A minibinder against a nucleotide modification associated domain

The binder covered a surface where a strand of the target, a nucleotide modification associated domain-containing protein, lay near a helix. Leucine, phenylalanine and methionine gave this patch a hydrophobic middle, with acidic side chains at its edge. All structures and binding outcomes described here came from computation, not measurement.

Target sequence: MKINDAMKTYRLPNSTTPEDLECRWGKLLTFGDRVVIAGYFFNGPNKPCYFGAVYEFLGDDHTCEGTIGLRAASGVEFEDDGHAIAWAMQQ

Starting binder, 91 residues: GPPPGYRYSLEELRKVAEEAVAERRKKNPGIELEAETTRESEDTVVVTLKAKNKKSGKRHEEPFRFAVDDPQVVSKIRAVIRGFSYYMEAQ

Predicted complex (target, then binder):
């Protein structure tokens, strides 16, 4: 999914901090030098409702107050949060 | 979910991780999977996942940090263990 489309569709910020992102979004994880989220987006009955998104640190501060930027996001294509996480881990 | 302000013990979270790993071993015997659950601080538990894809021989170890007062911590641990297992399938 294109970054600008993901920002509009999921209301994901282009840049933020892990602390701010966790307050707004459910499952947030650190994986390597990346911050991974598994998000829920209702896509209709009997449809996949999970997406993955990946942020990367933009500077030297890799704490929960460091600046992160949106690197990648999936479509609403996963049946559960585990598959969304796995997709994000592969990015 | 837990009552407001509930704080999970190390033993509760270790059991969650161990049960999730046992389930993944049954559902995906091609992945050797282990979890080591330790306390990092009063507020933080680390679940370190170690896995090997038996077919490829690829190995990966990753620590994941969880807040003991997170109302979603049980579902987060379960989702991460599923996601890590799916990720390892692709290695």
């Amino acid at each position: 999914m294109k970054i600008n489309d993901a920002m509009k569709t999921y209301r994901l910020p282009n840049s933020t901090t892990p602390e701010d992102l966790e307050c707004r979004w459910g499952k947030l994880l650190t994986f390597g030098d990346r911050v991974v989220i598994a998000g829920y987006f209702f896509n209709g009955p009997n449809k996949p409702c999970y997406f993955g998104a990946v942020y990367e640190f933009l500077g030297d501060d890799h704490t929960c107050e460091g600046t992160i930027g949106l690197r990648a996001a999936s479509g609403v294509e996963f049946e559960d949060d585990g598959h969304a996480i796995a997709w994000a881990m592969q990015q | 979910g837990p009552p407001p302000g509930y704080r999970y013990s190390l033993e509760e979270l270790r059991k969650v991780a161990e049960e999730a790993v046992a389930e993944r071993r049954k559902k995906n015997p091609g992945i050797e999977l282990e979890a080591e659950t330790t306390r990092e601080s009063e507020d933080t538990v680390v679940v370190t996942l170690k896995a090997k894809n038996k077919k490829s021989g690829k190995r990966h170890e990753e620590p994941f940090r969880f807040a003991v007062d997170d109302p979603q911590v049980v579902s987060k641990i379960r989702a991460v263990i599923r996601g890590f297992s799916y990720y390892m399938e692709a290695q």

The target's strand ran from L29 to F31, and its helix from D81 to Q90. The binder faced them with its third strand (positions 62 to 66) and second helix (positions 76 to 87). Each mutant was compared with the baseline, the best design up to then, beginning with this one.

1. F to L at position 66 with R to Y at position 82 gave a large predicted loss. Binder F66 had rested on target L29, and R82 had formed a salt bridge with target D81. The mutant could not be placed reliably, so the costs of a smaller side chain and a lost charge could not be separated.

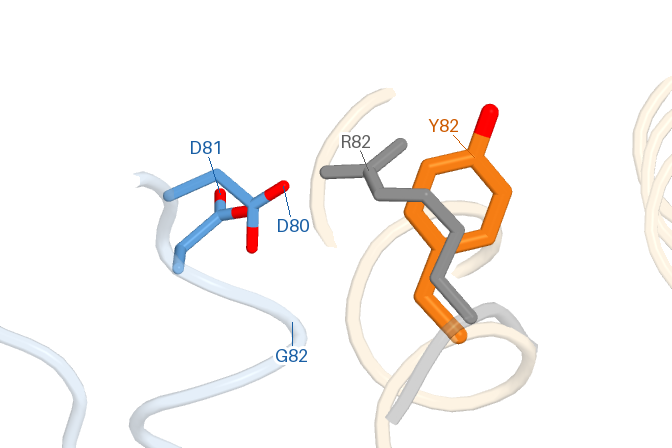
R to Y at position 82 near target D80, D81 and G82, with the old side chain gray, the new one orange and target residues blue. Throughout, dashed lines are the polar contacts of just the one model drawn; only those that persist from model to model count as bonds in the text.

2. K to Q at position 76 with R to Y at position 82 was expected to reduce affinity sharply. Q76 still lay against target K27 but lost the lysine's salt bridge to E22 and hydrogen bond to the G26 backbone. Y82 made no lasting contact. Removing both positive charges from an acidic edge probably outweighed new contacts between the binder's strand and target K27.

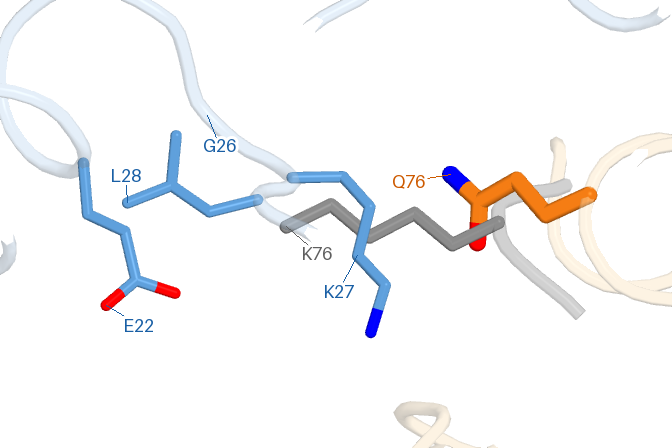
K to Q at position 76, with target E22, G26, K27 and L28.

3. F to L at position 84 with Y to V at position 86 underperformed in silico. Either residue at 84 only grazed target M89. Binder Y86 had covered target G82 and H83, whereas valine met H83 and A86. Binder R82 picked up packing on target D80 and G82, apparently too little to compensate.

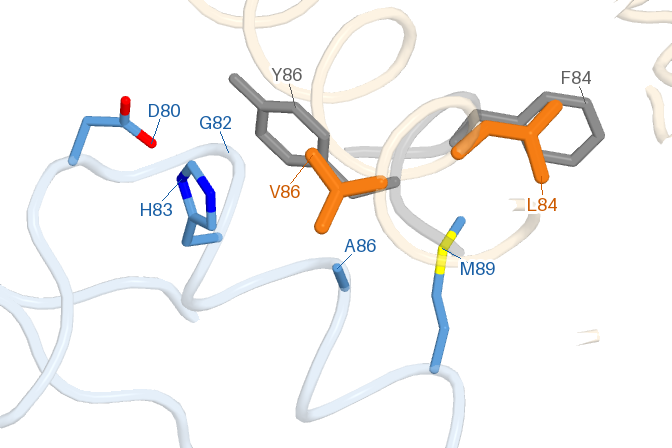
Y to V at position 86 and F to L at position 84, with target G82, H83, A86 and M89.

4. E to L at position 62 was predicted to weaken binding greatly. The glutamate had leaned on target F31 and hydrogen-bonded to the G32 backbone, and leucine kept neither contact. Its side chain cannot hydrogen-bond, which suggested that this spot needed a polar group.

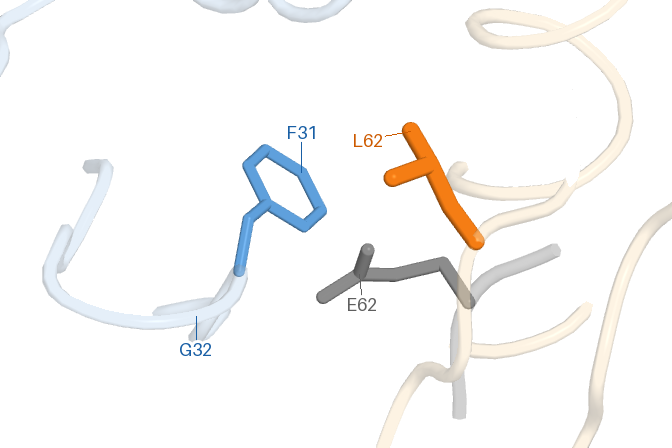
E to L at position 62, with target F31 and G32.

5. With G to S at position 83 and Y to Q at position 86, the modelled interaction got much weaker. Binder G83 had skimmed the target helix, with Y86 packed alongside. The binder now adopted another pose, with S83 against target F41 and F42 and Q86 just brushing F41, suggesting that the original fit had been disrupted.

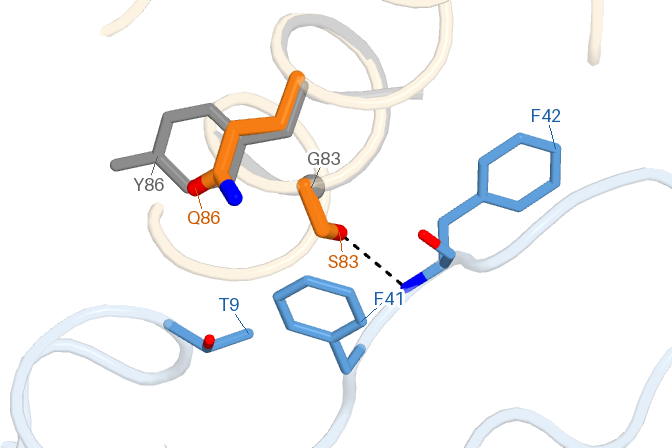
Y to Q at position 86 and G to S at position 83, with target F41 and F42 and the old binder laid onto the new pose.

6. A to E at position 79 brought a heavy predicted loss. The alanine had sat just within reach of target D81, G82 and I85, and the mutant had no dependable pose. A carboxylate there would probably be repelled by D81 and poorly accommodated beside I85.

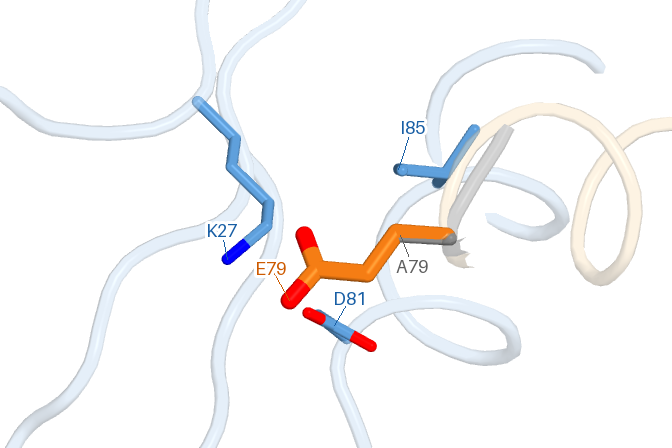
A to E at position 79, laid onto the earlier pose, with target K27, D81 and I85.

7. F to N at position 64 with Y to V at position 86 underperformed badly in silico. The pair removed one binder ring from target F31 and M89 and another from G82 and H83. No convincing complex emerged, and either mutation could have contributed.

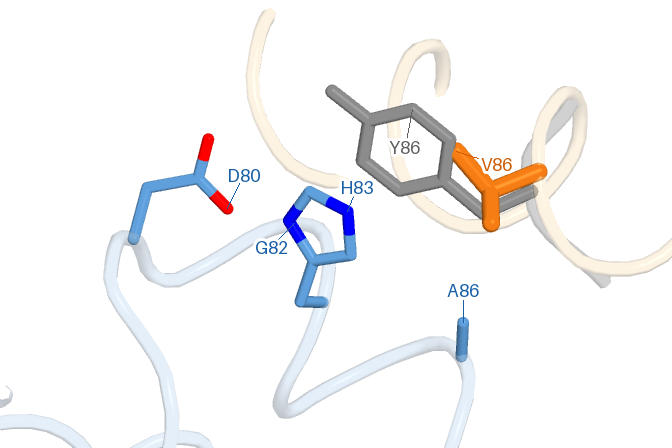
Y to V at position 86, laid onto the earlier pose, with target G82, H83 and A86.

8. F to N at position 64, alone, was also expected to reduce affinity steeply. Asparagine gave up the packing on target F31 and M89 and only grazed T30. A polar amide may have been a poor neighbour for those hydrophobic side chains.

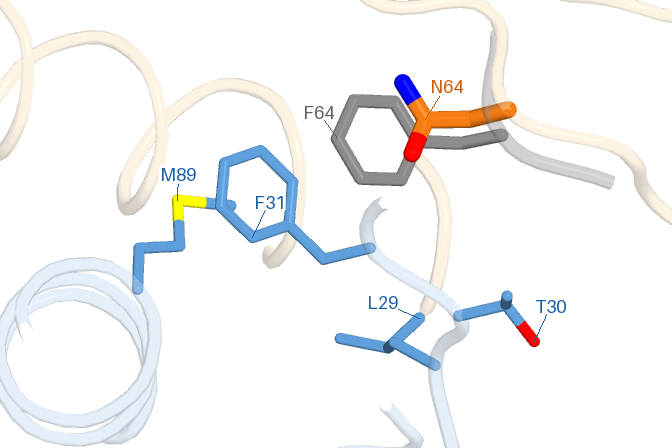
F to N at position 64, with target L29, T30, F31 and M89.

9. Y to N at position 86 was predicted to weaken binding severely, and left no reliable pose. This single mutation showed that the tyrosine mattered, presumably because its broad ring covered target G82 and H83 as a short side chain could not.

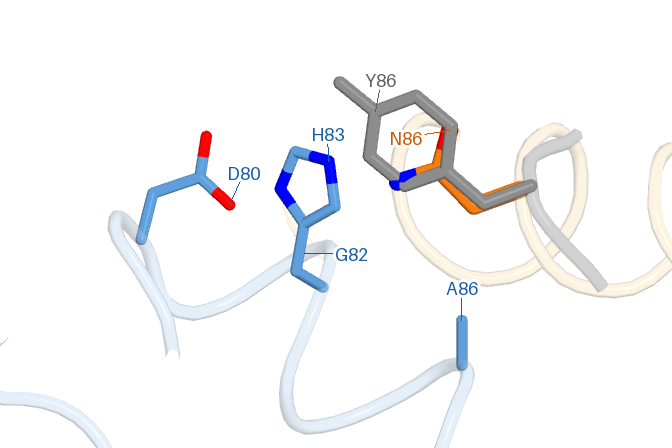
Y to N at position 86, with target D80, G82, H83 and A86.

10. Y to W at both positions 86 and 87 produced a large predicted loss. The tyrosines had lined the target helix, Y86 on G82 and H83, and Y87 on A86, M89 and Q90. The mutant could not be docked with confidence, perhaps because one or both larger rings did not fit.

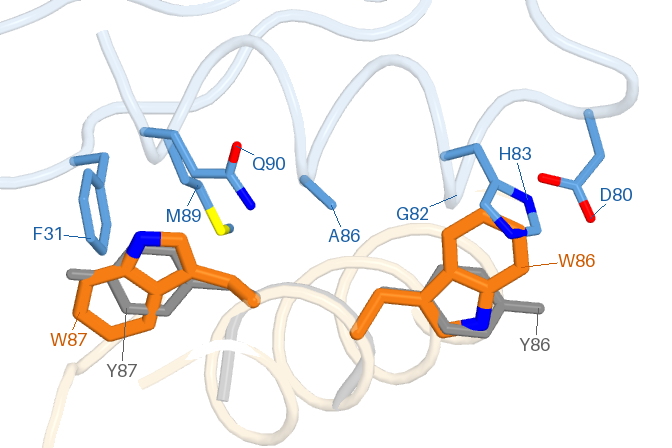
Y to W at positions 86 and 87, laid onto the earlier pose, with target G82, H83, A86, M89 and Q90.

11. After V to A at position 80 and G to Y at position 83, the modelled interaction was far weaker. The valine had packed on target L29, and the glycine had lain close to the target helix. With no trustworthy pose, lost packing and crowding by the new ring both remained plausible causes.

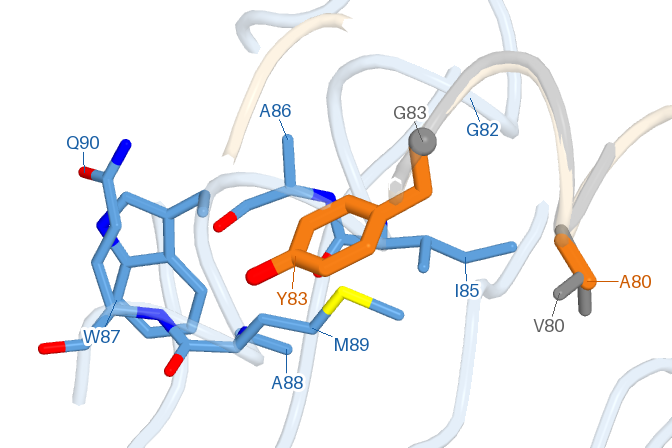
G to Y at position 83 and V to A at position 80, laid onto the earlier pose, with target G82, I85, A86 and M89.

12. Y to R at position 87 underperformed by a wide margin in silico, and its placement was uncertain. The tyrosine's partners, target A86, M89 and Q90, were all uncharged and probably suited a ring better than a flexible cation.

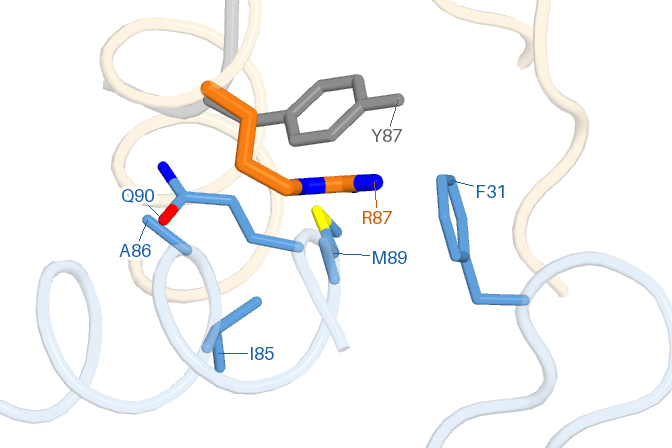
Y to R at position 87, laid onto the earlier pose, with target A86, M89 and Q90.

13. K to Y at position 76 with G to M at position 83 was expected to reduce affinity drastically. It removed the charge that paired with target E22 and added bulk where the binder approached the target helix closely. No credible pose was found to distinguish these effects.

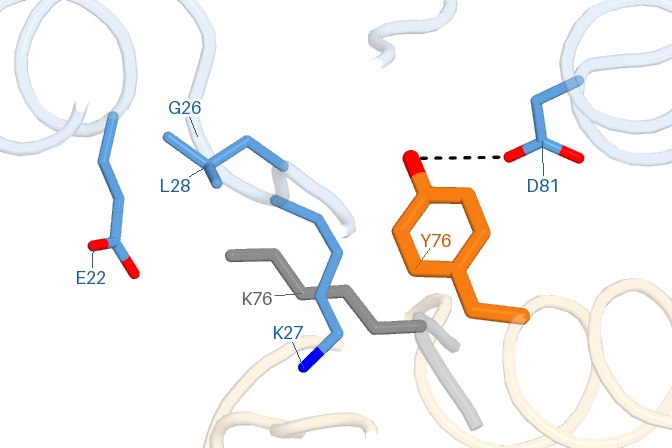
K to Y at position 76, with target E22, G26, K27 and L28.

14. R to K at position 82 with F to Y at position 84 gave a predicted gain and became the baseline. Lysine kept the positive charge, shifted the salt bridge from target D81 to D80, and packed on G82. Y84 settled onto target F31 and M89, where phenylalanine had only brushed M89. Binder H60 also reached target F31, and F64 reached L29. Fuller coverage of the hydrophobic middle may have helped, though neither mutation was tested alone.

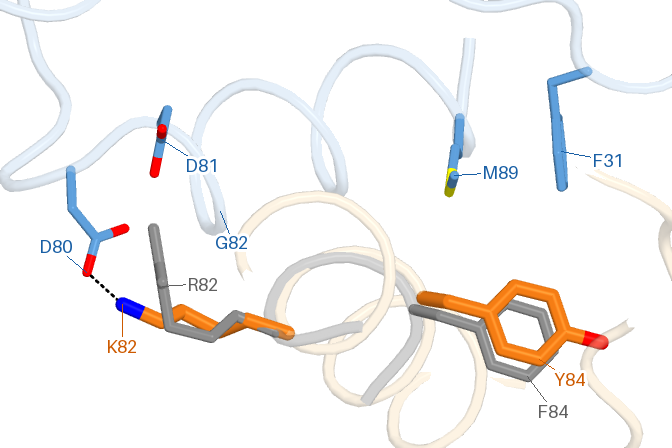
R to K at position 82 and F to Y at position 84, with target F31, D80, D81, G82 and M89.

15. E to H at position 62 with A to L at position 90 was predicted to strengthen binding, and both were carried forward. Histidine preserved the packing on target F31 and the hydrogen bond to the G32 backbone, so an acid was not required. Leucine packed on target Q90, which alanine had scarcely reached, and binder Q91 added a hydrogen bond to it. Either mutation, or both, could have been responsible.

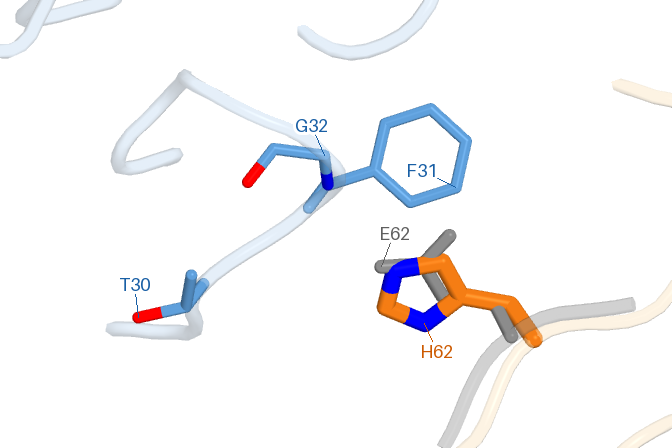
E to H at position 62, with target T30, F31 and G32.

16. G to A at position 83 with L to A at position 90 caused a large predicted loss. The pose changed: binder A83 left the glycine's place along the target helix for F31 and M89, and A90 lost hold of target Q90. Alanine at 90 had been compatible with the original pose, which cast suspicion on the added methyl at 83 without proving it.

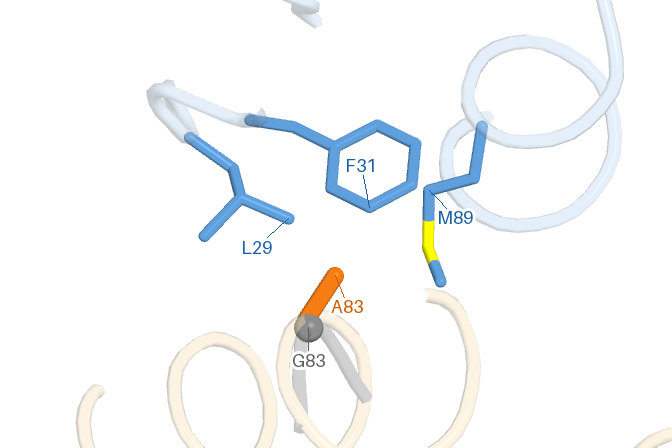
G to A at position 83, with target L29, F31 and M89 and the old binder laid onto the new pose.

17. F to G at position 64 left predicted binding about the same and was not kept. The packing on target L29, F31 and M89 vanished, as did binder H62's hydrogen bond and Y84's contact with M89. In exchange, binder S75 hydrogen-bonded to target K27, and K76 packed on L29. The contacts did not fully explain why glycine was tolerated when asparagine had not been, although the baseline had changed in between.

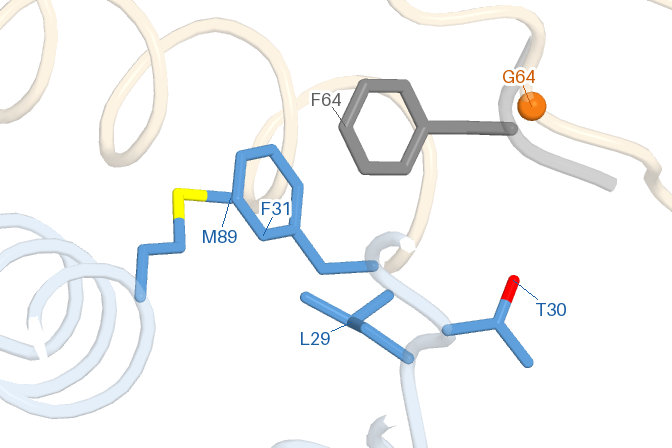
F to G at position 64, with target L29, T30, F31 and M89.

18. A to L at position 79 outperformed the baseline in silico and replaced it. Alanine had by now been resting on target K27, whereas leucine reached L29, D81 and I85. It probably filled a space between the target's strand and helix with the nonpolar surface that glutamate had lacked. This apparently outweighed losing the binder's contacts from F64 to L29, K76 to G26 and K82 to D80.

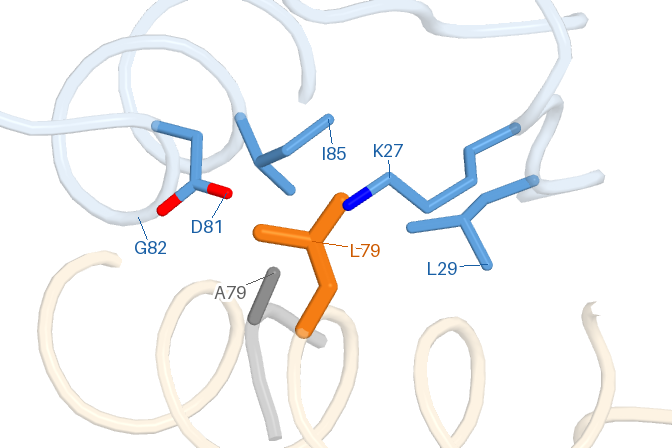
A to L at position 79, with target K27, L29, D81 and I85.

19. With L to I at position 79 and Y to A at position 87, the modelled interaction got much weaker. Isoleucine kept target D81 and I85 but missed L29. Alanine stayed against the target helix but lost F31, which Y87 had come to touch. Binder H60, H62 and L90 also shed contacts, so the loosening was widespread and could not be assigned to one mutation.

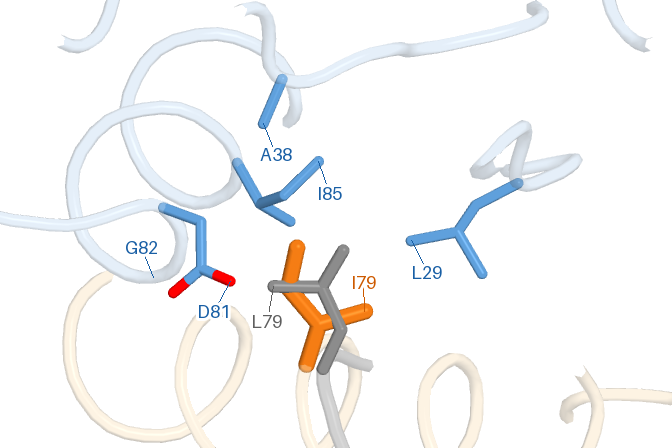
L to I at position 79, with target L29, D81, G82 and I85.

The best design was mutant 18, a large predicted gain over the start with a confidently modelled interface. It carried H62, L79, K82, Y84 and L90.

Final binder: GPPPGYRYSLEELRKVAEEAVAERRKKNPGIELEAETTRESEDTVVVTLKAKNKKSGKRHEHPFRFAVDDPQVVSKIRLVIKGYSYYMELQ

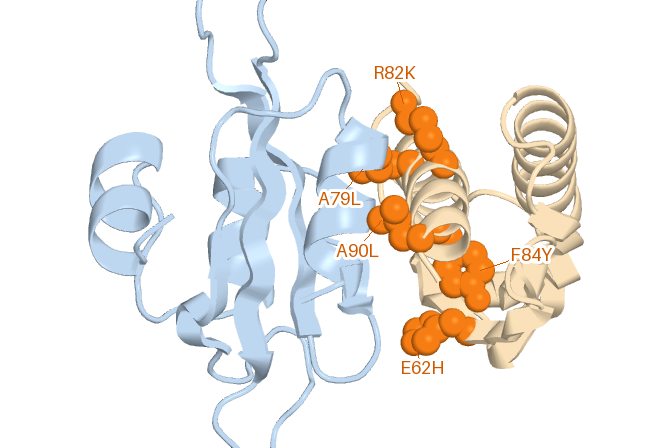
The final complex, with the target pale blue, the binder pale orange and side chains that differ from the start as orange spheres.

The predictions favored a binder that covered the target's hydrophobic middle, with L79 and V80 on L29, and H60, F64 and Y87 on F31, although F64 proved dispensable in a later baseline. Along the target helix they favored tyrosines at binder positions 86 and 87, glycine at 83, and possibly leucine at 90. Position 62 did best with a side chain able both to pack on target F31 and to hydrogen-bond to the G32 backbone. At the acidic edge, positive charges at 76 and 82 paired with target E22 and D81, where the final K82 salt bridge lay. The predictions argued against an acid at 79, leucine at 62, asparagine at 64 or 86, and arginine at 87. Every mutant that enlarged position 83 or removed either positive charge also fared poorly in silico, though always alongside a second mutation.